User: The target is a putative addiction module antidote protein from Micrococcales, possibly just one domain of it.

Target sequence: MEKEPIMTNETFAPFDSADYLNTFDDVAAYLEAVLENAEDDPKVIAAALGAIARSRNLSEIARQAGMSREGLYKALSADGNPTLATVVKVAHALGLRLHFEAIA

Starting binder, a 66-residue minibinder: MSEAERIVNRIFLEALLRLLSRRRRRREEAEEIIAQFFYEDGGELYVNPERFREFLRELREEDERR

Predicted complex (target, then binder):
């Protein structure tokens, strides 16, 4: 990867996956990958939900969840600690249902 | 950028690599295709937003024909 960027920098920007989740519109596959790689890290899970929410319409997701836009943004940041109620409301606003799967 | 955010970004790319590999492309080929849009500097990942967004749009259109 490193040797390709030497050619040009003028159009490059820091990568934020949230900017592309509208175009890569497979939220289920994305969340599956998150859980496979970081299922024990609530900060990563919260950040992933935040990326999806930002990619859709953060204000609309917040409205459906009964939260302010800023409150939702902070709760779903890497430094956030969302309540279970928040996670459920956000999941429903995104068209998702929580599912528990037994492990070993 | 936080460590959790870096992990989330790399997981997105892993999901994309899995999608490309399902189309009977070798993983190495999928990695080469994606790499043309990115470079890494100081542990941070940078992307060409216009080219990458167009690539994702084209990929989605191909998937919809199936």
């Amino acid at each position: 990867m490193e040797k390709e960027p030497i050619m040009t920098n003028e159009t490059f920007a820091p990568f934020d996956s949230a900017d592309y989740l509208n175009t890569f519109d497979d939220v289920a596959a994305y969340l599956e990958a998150v859980l496979e790689n970081a299922e024990d890290d609530p900060k990563v899970i919260a950040a992933a939900l935040g990326a999806i929410a930002r990619s859709r319409n953060l204000s609309e997701i917040a409205r459906q969840a009964g939260m302010s836009r800023e409150g939702l943004y902070k709760a779903l940041s890497a430094d956030g600690n969302p309540t279970l109620a928040t996670v459920v409301k956000v999941a429903h606003a995104l068209g998702l249902r929580l599912h528990f799967e037994a492990i070993a | 950028m936080s460590e959790a955010e870096r992990i989330v970004n790399r997981i997105f790319l892993e999901a994309l690599l899995r999608l490309l590999s399902r189309r009977r492309r070798r993983r190495e080929e999928a990695e080469e295709i994606i790499a043309q849009f990115f470079y890494e500097d100081g542990g941070e990942l940078y992307v060409n937003p216009e080219r990458f967004r167009e690539f994702l749009r084209e990929l989605r259109e191909e998937d919809e024909r199936r």

Where is the site?

Reply: It spans a target loop containing Phe12, Ala13, Pro14 and Phe15, and helical surfaces bearing Ser17, Tyr20, Tyr30, Val44 and Ala48. All structures and changes in binding here come from computation, not measurement.

User: What does the first step, V47I in the binder's second strand, do?

Reply: It is predicted to be harmful. Val47 forms a backbone hydrogen bond with target Ala13 and nestles against target Phe15 and Tyr20. With isoleucine, the binder cannot be placed reliably, perhaps because the extra carbon crowds this spot.

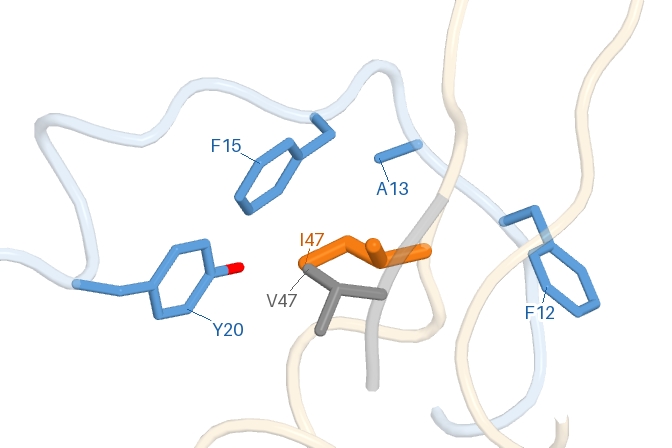
V47I near target Phe12, Ala13, Phe15 and Tyr20, with the old side chain gray, the new one orange and target residues blue. Here and below, any dashes link polar atoms that lie close in one sampled model; the discussion ignores those that don't recur across predictions.

User: And L56D, in the third helix?

Reply: It ranks worse. Leu56 rests against target Tyr20 and Thr23, whereas aspartate leaves the binding arrangement uncertain. A charged group probably suits this nonpolar contact poorly.

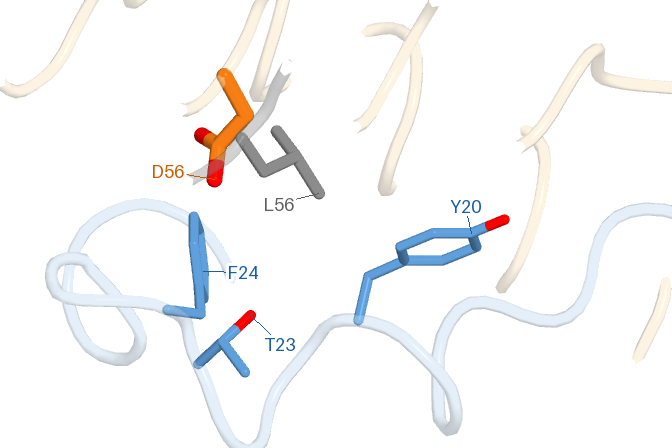
L56D beside target Tyr20, Thr23 and Phe24.

User: How does F38Y fare in the first strand?

Reply: The mutation is predicted to destabilize the complex. Phe38 lies against target Phe15, and no dependable model emerges with tyrosine. Its hydroxyl may lack room or a polar partner.

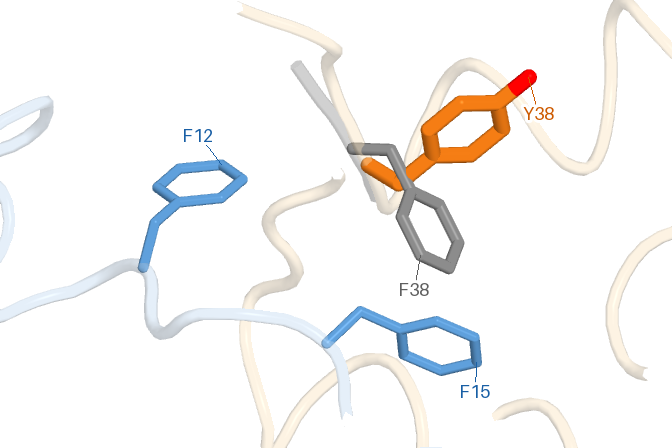
F38Y with target Phe12 and Phe15.

User: What about L19R in the first helix?

Reply: It is predicted to be helpful and becomes the current lead. Leu19 only grazes target Phe24, and arginine finds no lasting partner. Binder Phe12 also loses target Phe24, while binder Arg53 and Arg60 lose hydrogen bonds to the target backbone. The contacts don't explain the gain.

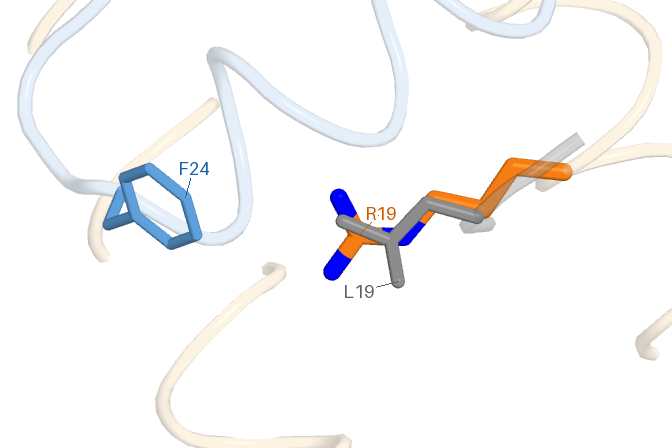
L19R near target Phe24.

User: What happens with F12Y, in the same helix?

Reply: This is predicted to stabilize the complex, so it joins the current lead. The ring stays among target Phe15, Ser17, Tyr20, Leu21 and Tyr30, and tyrosine adds a hydrogen bond to the backbone of target Tyr20. The gain likely comes from satisfying the hydroxyl without sacrificing packing.

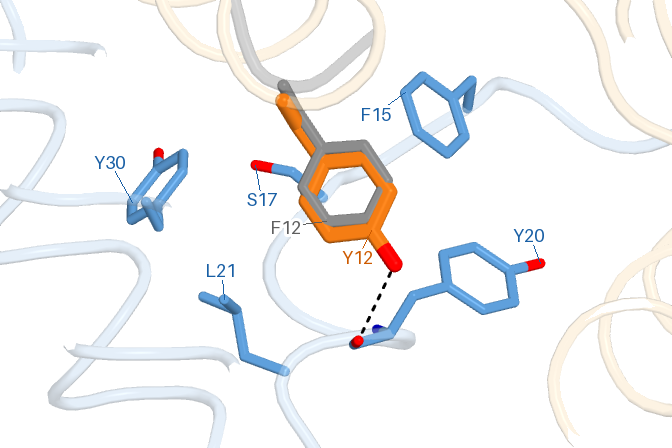
F12Y amid target Phe15, Ser17, Tyr20, Leu21 and Tyr30.

User: And F38L+Y39K, both in the first strand?

Reply: The pair ranks worse. Leu38 still meets target Phe15 and Lys39 still meets target Phe12, while binder Phe52 gains contact with Phe15 and binder Leu13 loses it. Giving up aromatic rings may loosen the fit, but neither mutation can be blamed individually.

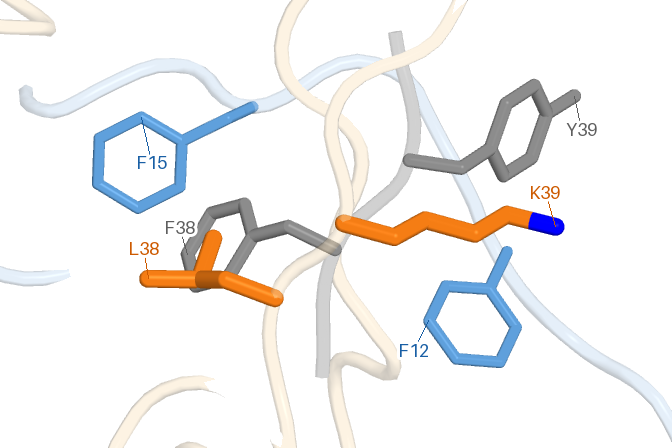
F38L+Y39K beside target Phe12 and Phe15.

User: What does N9L do in the first helix?

Reply: It is predicted to be severely damaging. Asn9 hydrogen-bonds to the backbone of target Phe15 and Ser17, and to the Ser17 side chain. Leucine's side chain cannot make such bonds, which probably explains why the binder has no reliable placement.

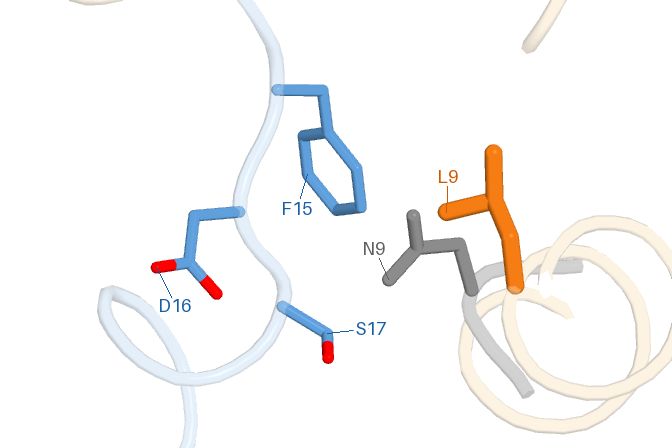
N9L near target Phe15, Asp16 and Ser17.

User: How about P49S, early in the third helix?

Reply: It is predicted to be harmless, but the current lead stays. Pro49 skims the target loop and Tyr20. Serine hydrogen-bonds to that tyrosine without clear benefit, perhaps because water serves equally well.

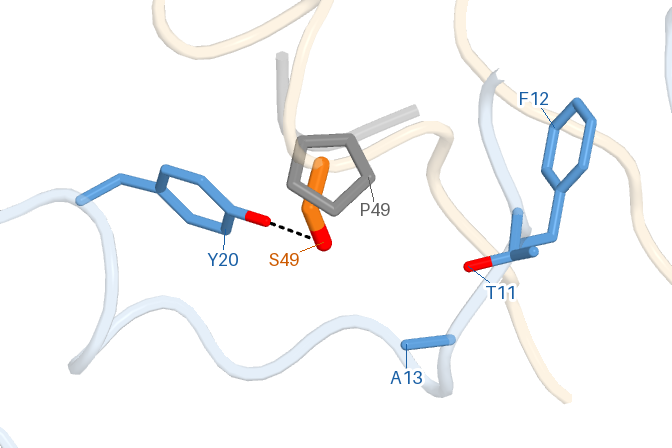
P49S with target Thr11, Phe12, Ala13 and Tyr20.

User: And I7M, in the first helix?

Reply: It ranks about the same and is not kept. Both side chains lean on target Val44, so methionine's extra reach appears to add nothing.

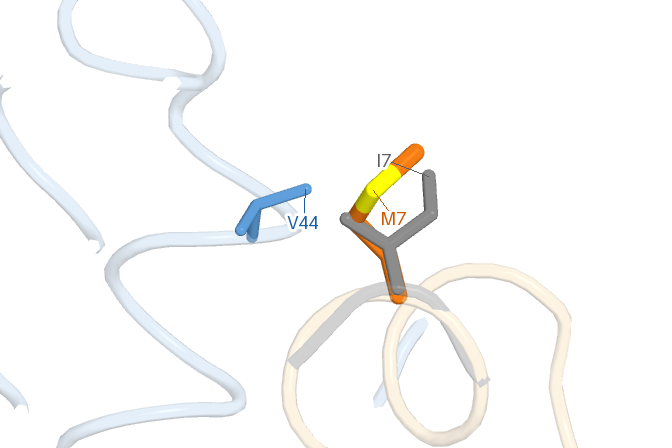
I7M beside target Val44.

User: What comes of R60T in the third helix?

Reply: The change is predicted to be tolerated, with no advance. In the current lead, Arg60 merely brushes target Asn22, Thr23 and Asp26. Threonine holds no persistent contact, suggesting there is little to lose here.

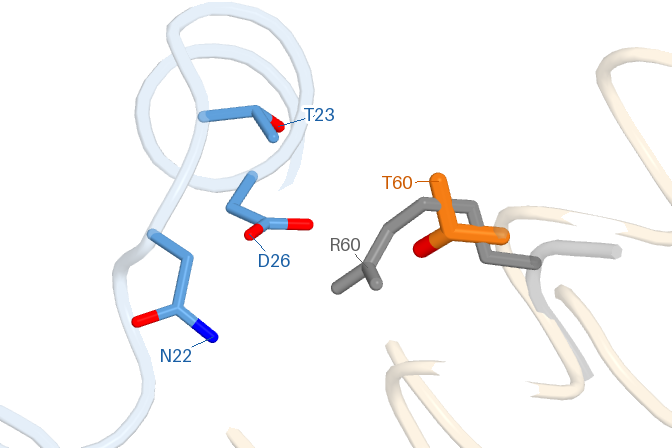
R60T near target Asn22, Thr23 and Asp26.

User: And F37Y, in the second helix?

Reply: It is predicted to be neutral and is left out. Either ring has only marginal contact with target Phe12. A salt bridge appears between binder Arg19 and target Asp26, without evident benefit.

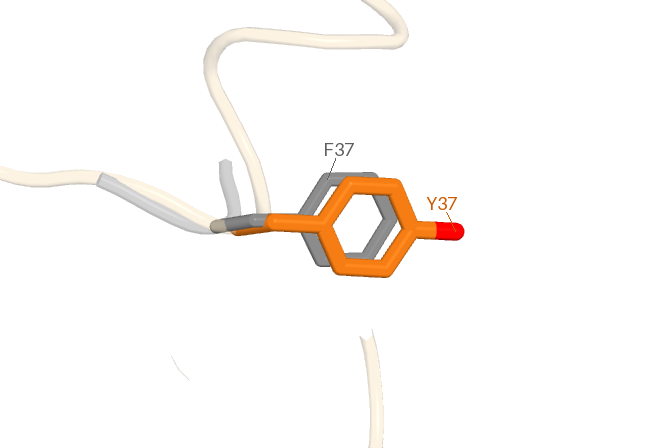
F37Y, with no target residue close enough to be drawn.

User: What about L45F+L56A, in the second strand and third helix?

Reply: Together they are predicted to be harmful. Phe45 retains leucine's packing and backbone hydrogen bond with target Phe15. Ala56, however, loses target Tyr20, as does binder Arg53. Uncovering that ring is a plausible cause, though this step cannot separate the mutations.

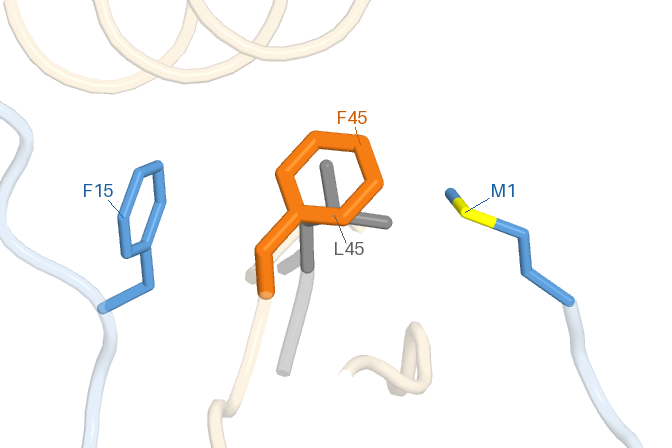
L45F near target Met1 and Phe15.

User: How does Y39F do in the first strand?

Reply: It ranks level with the current lead, which stays. Both rings sit against target Phe12, so the hydroxyl seems dispensable.

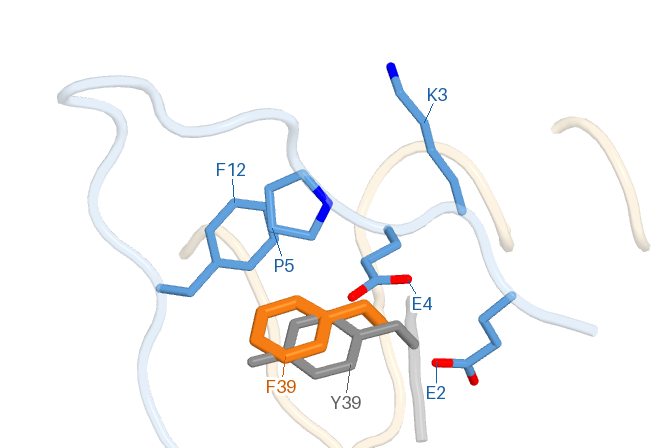
Y39F with target Glu2, Lys3, Glu4, Pro5 and Phe12.

User: And Y12H, in the first helix?

Reply: It is predicted to destabilize the complex greatly. Histidine gains a hydrogen bond to target Ser17 but loses tyrosine's packing and backbone bond with target Tyr20. Binder Leu13 also parts from target Phe15, and binder Val47 from Tyr20. The smaller, more polar ring probably fills this pocket poorly.

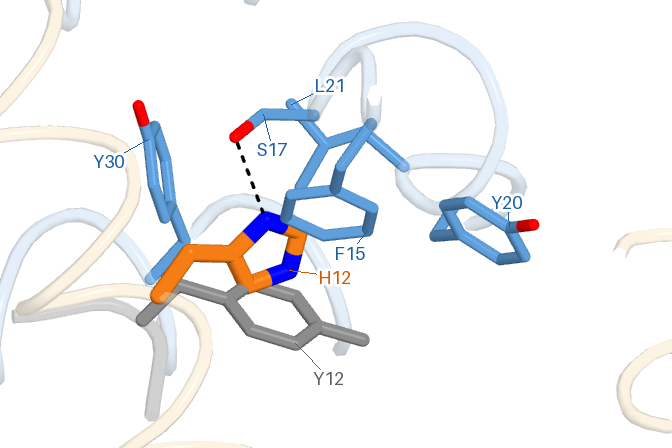
Y12H amid target Phe15, Ser17, Tyr20, Leu21 and Tyr30.

User: What does A4P+V8A do, early in that helix?

Reply: The pair is predicted to be advantageous and enters the current lead. Pro4 keeps alanine's contacts with target Lys43 and Val44 and adds Ala78. Val8 touches target Tyr30, Val44, Ala47 and Ala48; Ala8 retains Ala48 and hydrogen-bonds to Tyr30 through its own backbone. The helix may settle closer, but the credit cannot be divided.

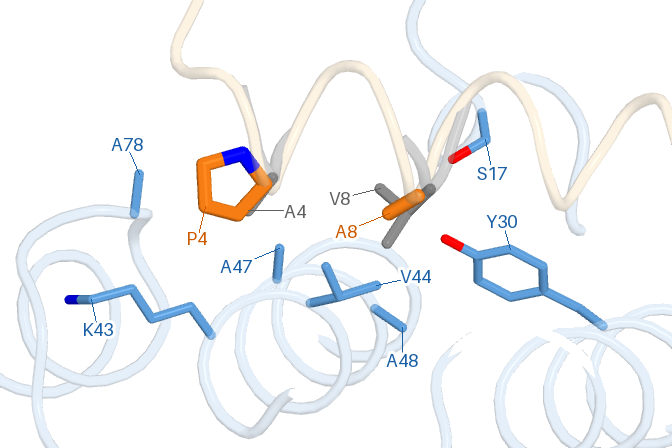
A4P+V8A near target Tyr30, Lys43, Val44, Ala47, Ala48 and Ala78.

User: And I7E, between those positions?

Reply: It is predicted to be harmless, without displacing the current lead. Glutamate preserves isoleucine's contact with target Val44, presumably through its carbon stem, with the charge facing water.

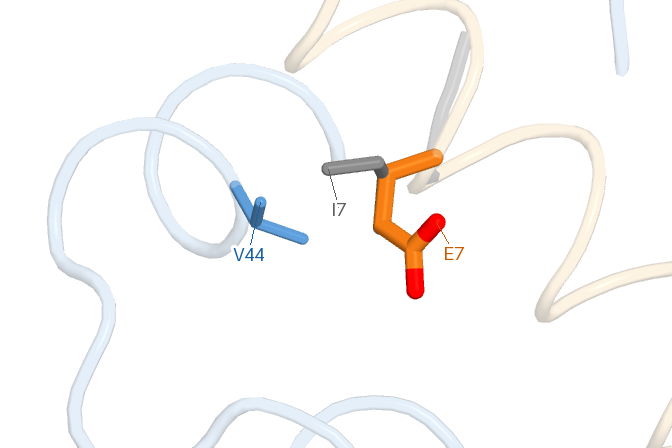
I7E next to target Val44.

User: What happens with P49E in the third helix?

Reply: The ranking is essentially unchanged, so proline stays. Glutamate makes firmer contact with target Ala13, and binder Ala8 picks up target Ala47, but the new negative charge lies near target Asp19. These effects may cancel.

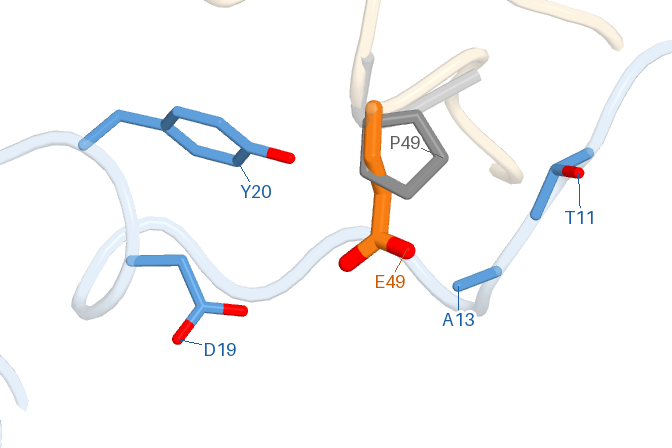
P49E with target Thr11, Ala13, Asp19 and Tyr20.

User: And F38D+Y46E, across the two strands?

Reply: This ranks far worse. Asp38 loses target Phe15, while Glu46 keeps target Phe12 and Ala13 but loses Pro14. The binder's Pro4 contact with target Ala78, Ala8 bond to Tyr30 and Arg18 salt bridge to Glu36 also vanish, despite new packing by binder Ile11 and Phe52. Acids probably cover this nonpolar loop badly, though their separate effects are unknown.

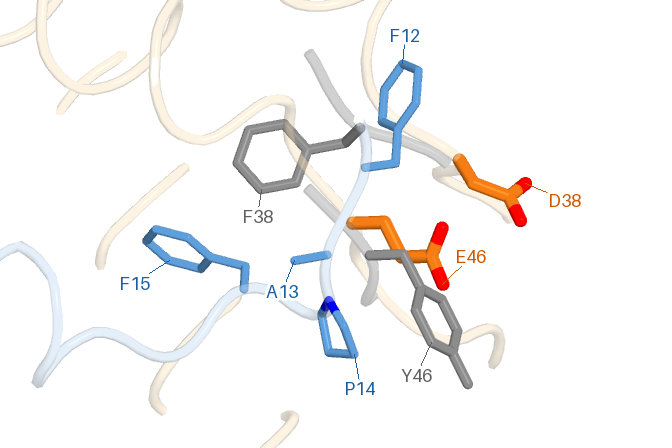
F38D+Y46E beside target Phe12, Ala13, Pro14 and Phe15.

User: Which design is best overall?

Reply: The one carrying A4P+V8A+F12Y+L19R, which ranks far better than the start and has a confidently predicted interface.

Final sequence: MSEPERIANRIYLEALLRRLSRRRRRREEAEEIIAQFFYEDGGELYVNPERFREFLRELREEDERR

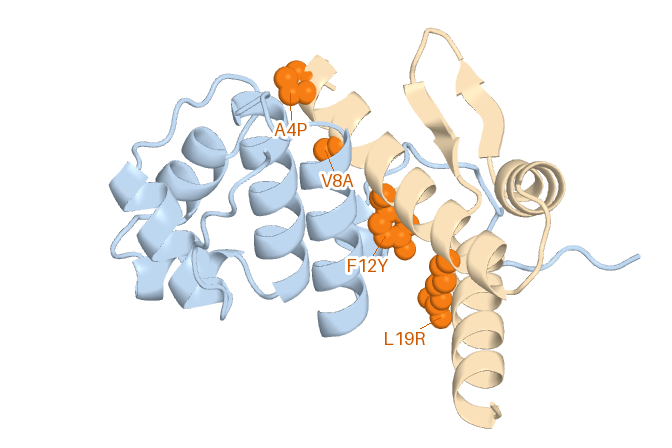
The final complex, with the target pale blue, the binder pale orange and side chains differing from the start as orange spheres.

User: So what does this target want from a binder?

Reply: The predictions favor a first helix with Asn9 bonding to target Phe15 and Ser17, and Tyr12 filling the neighboring pocket while bonding to the backbone of target Tyr20. They also favor Pro4 with Ala8 as a pair, and Arg19 for unclear reasons.

Binder Leu45 and Val47 pair their backbones with the target loop. Around it, the models prefer nonpolar cover: binder Phe38 against target Phe15, rings at binder positions 39 and 46 against target Phe12, and binder Val47 and Leu56 against target Tyr20. Binder positions 7, 37, 49 and 60 accept the substitutions tried.

The predictions argue against leucine at binder position 9, histidine at 12, extra bulk at 38 or 47, and acidic side chains on the nonpolar surfaces around target Phe15 and Tyr20.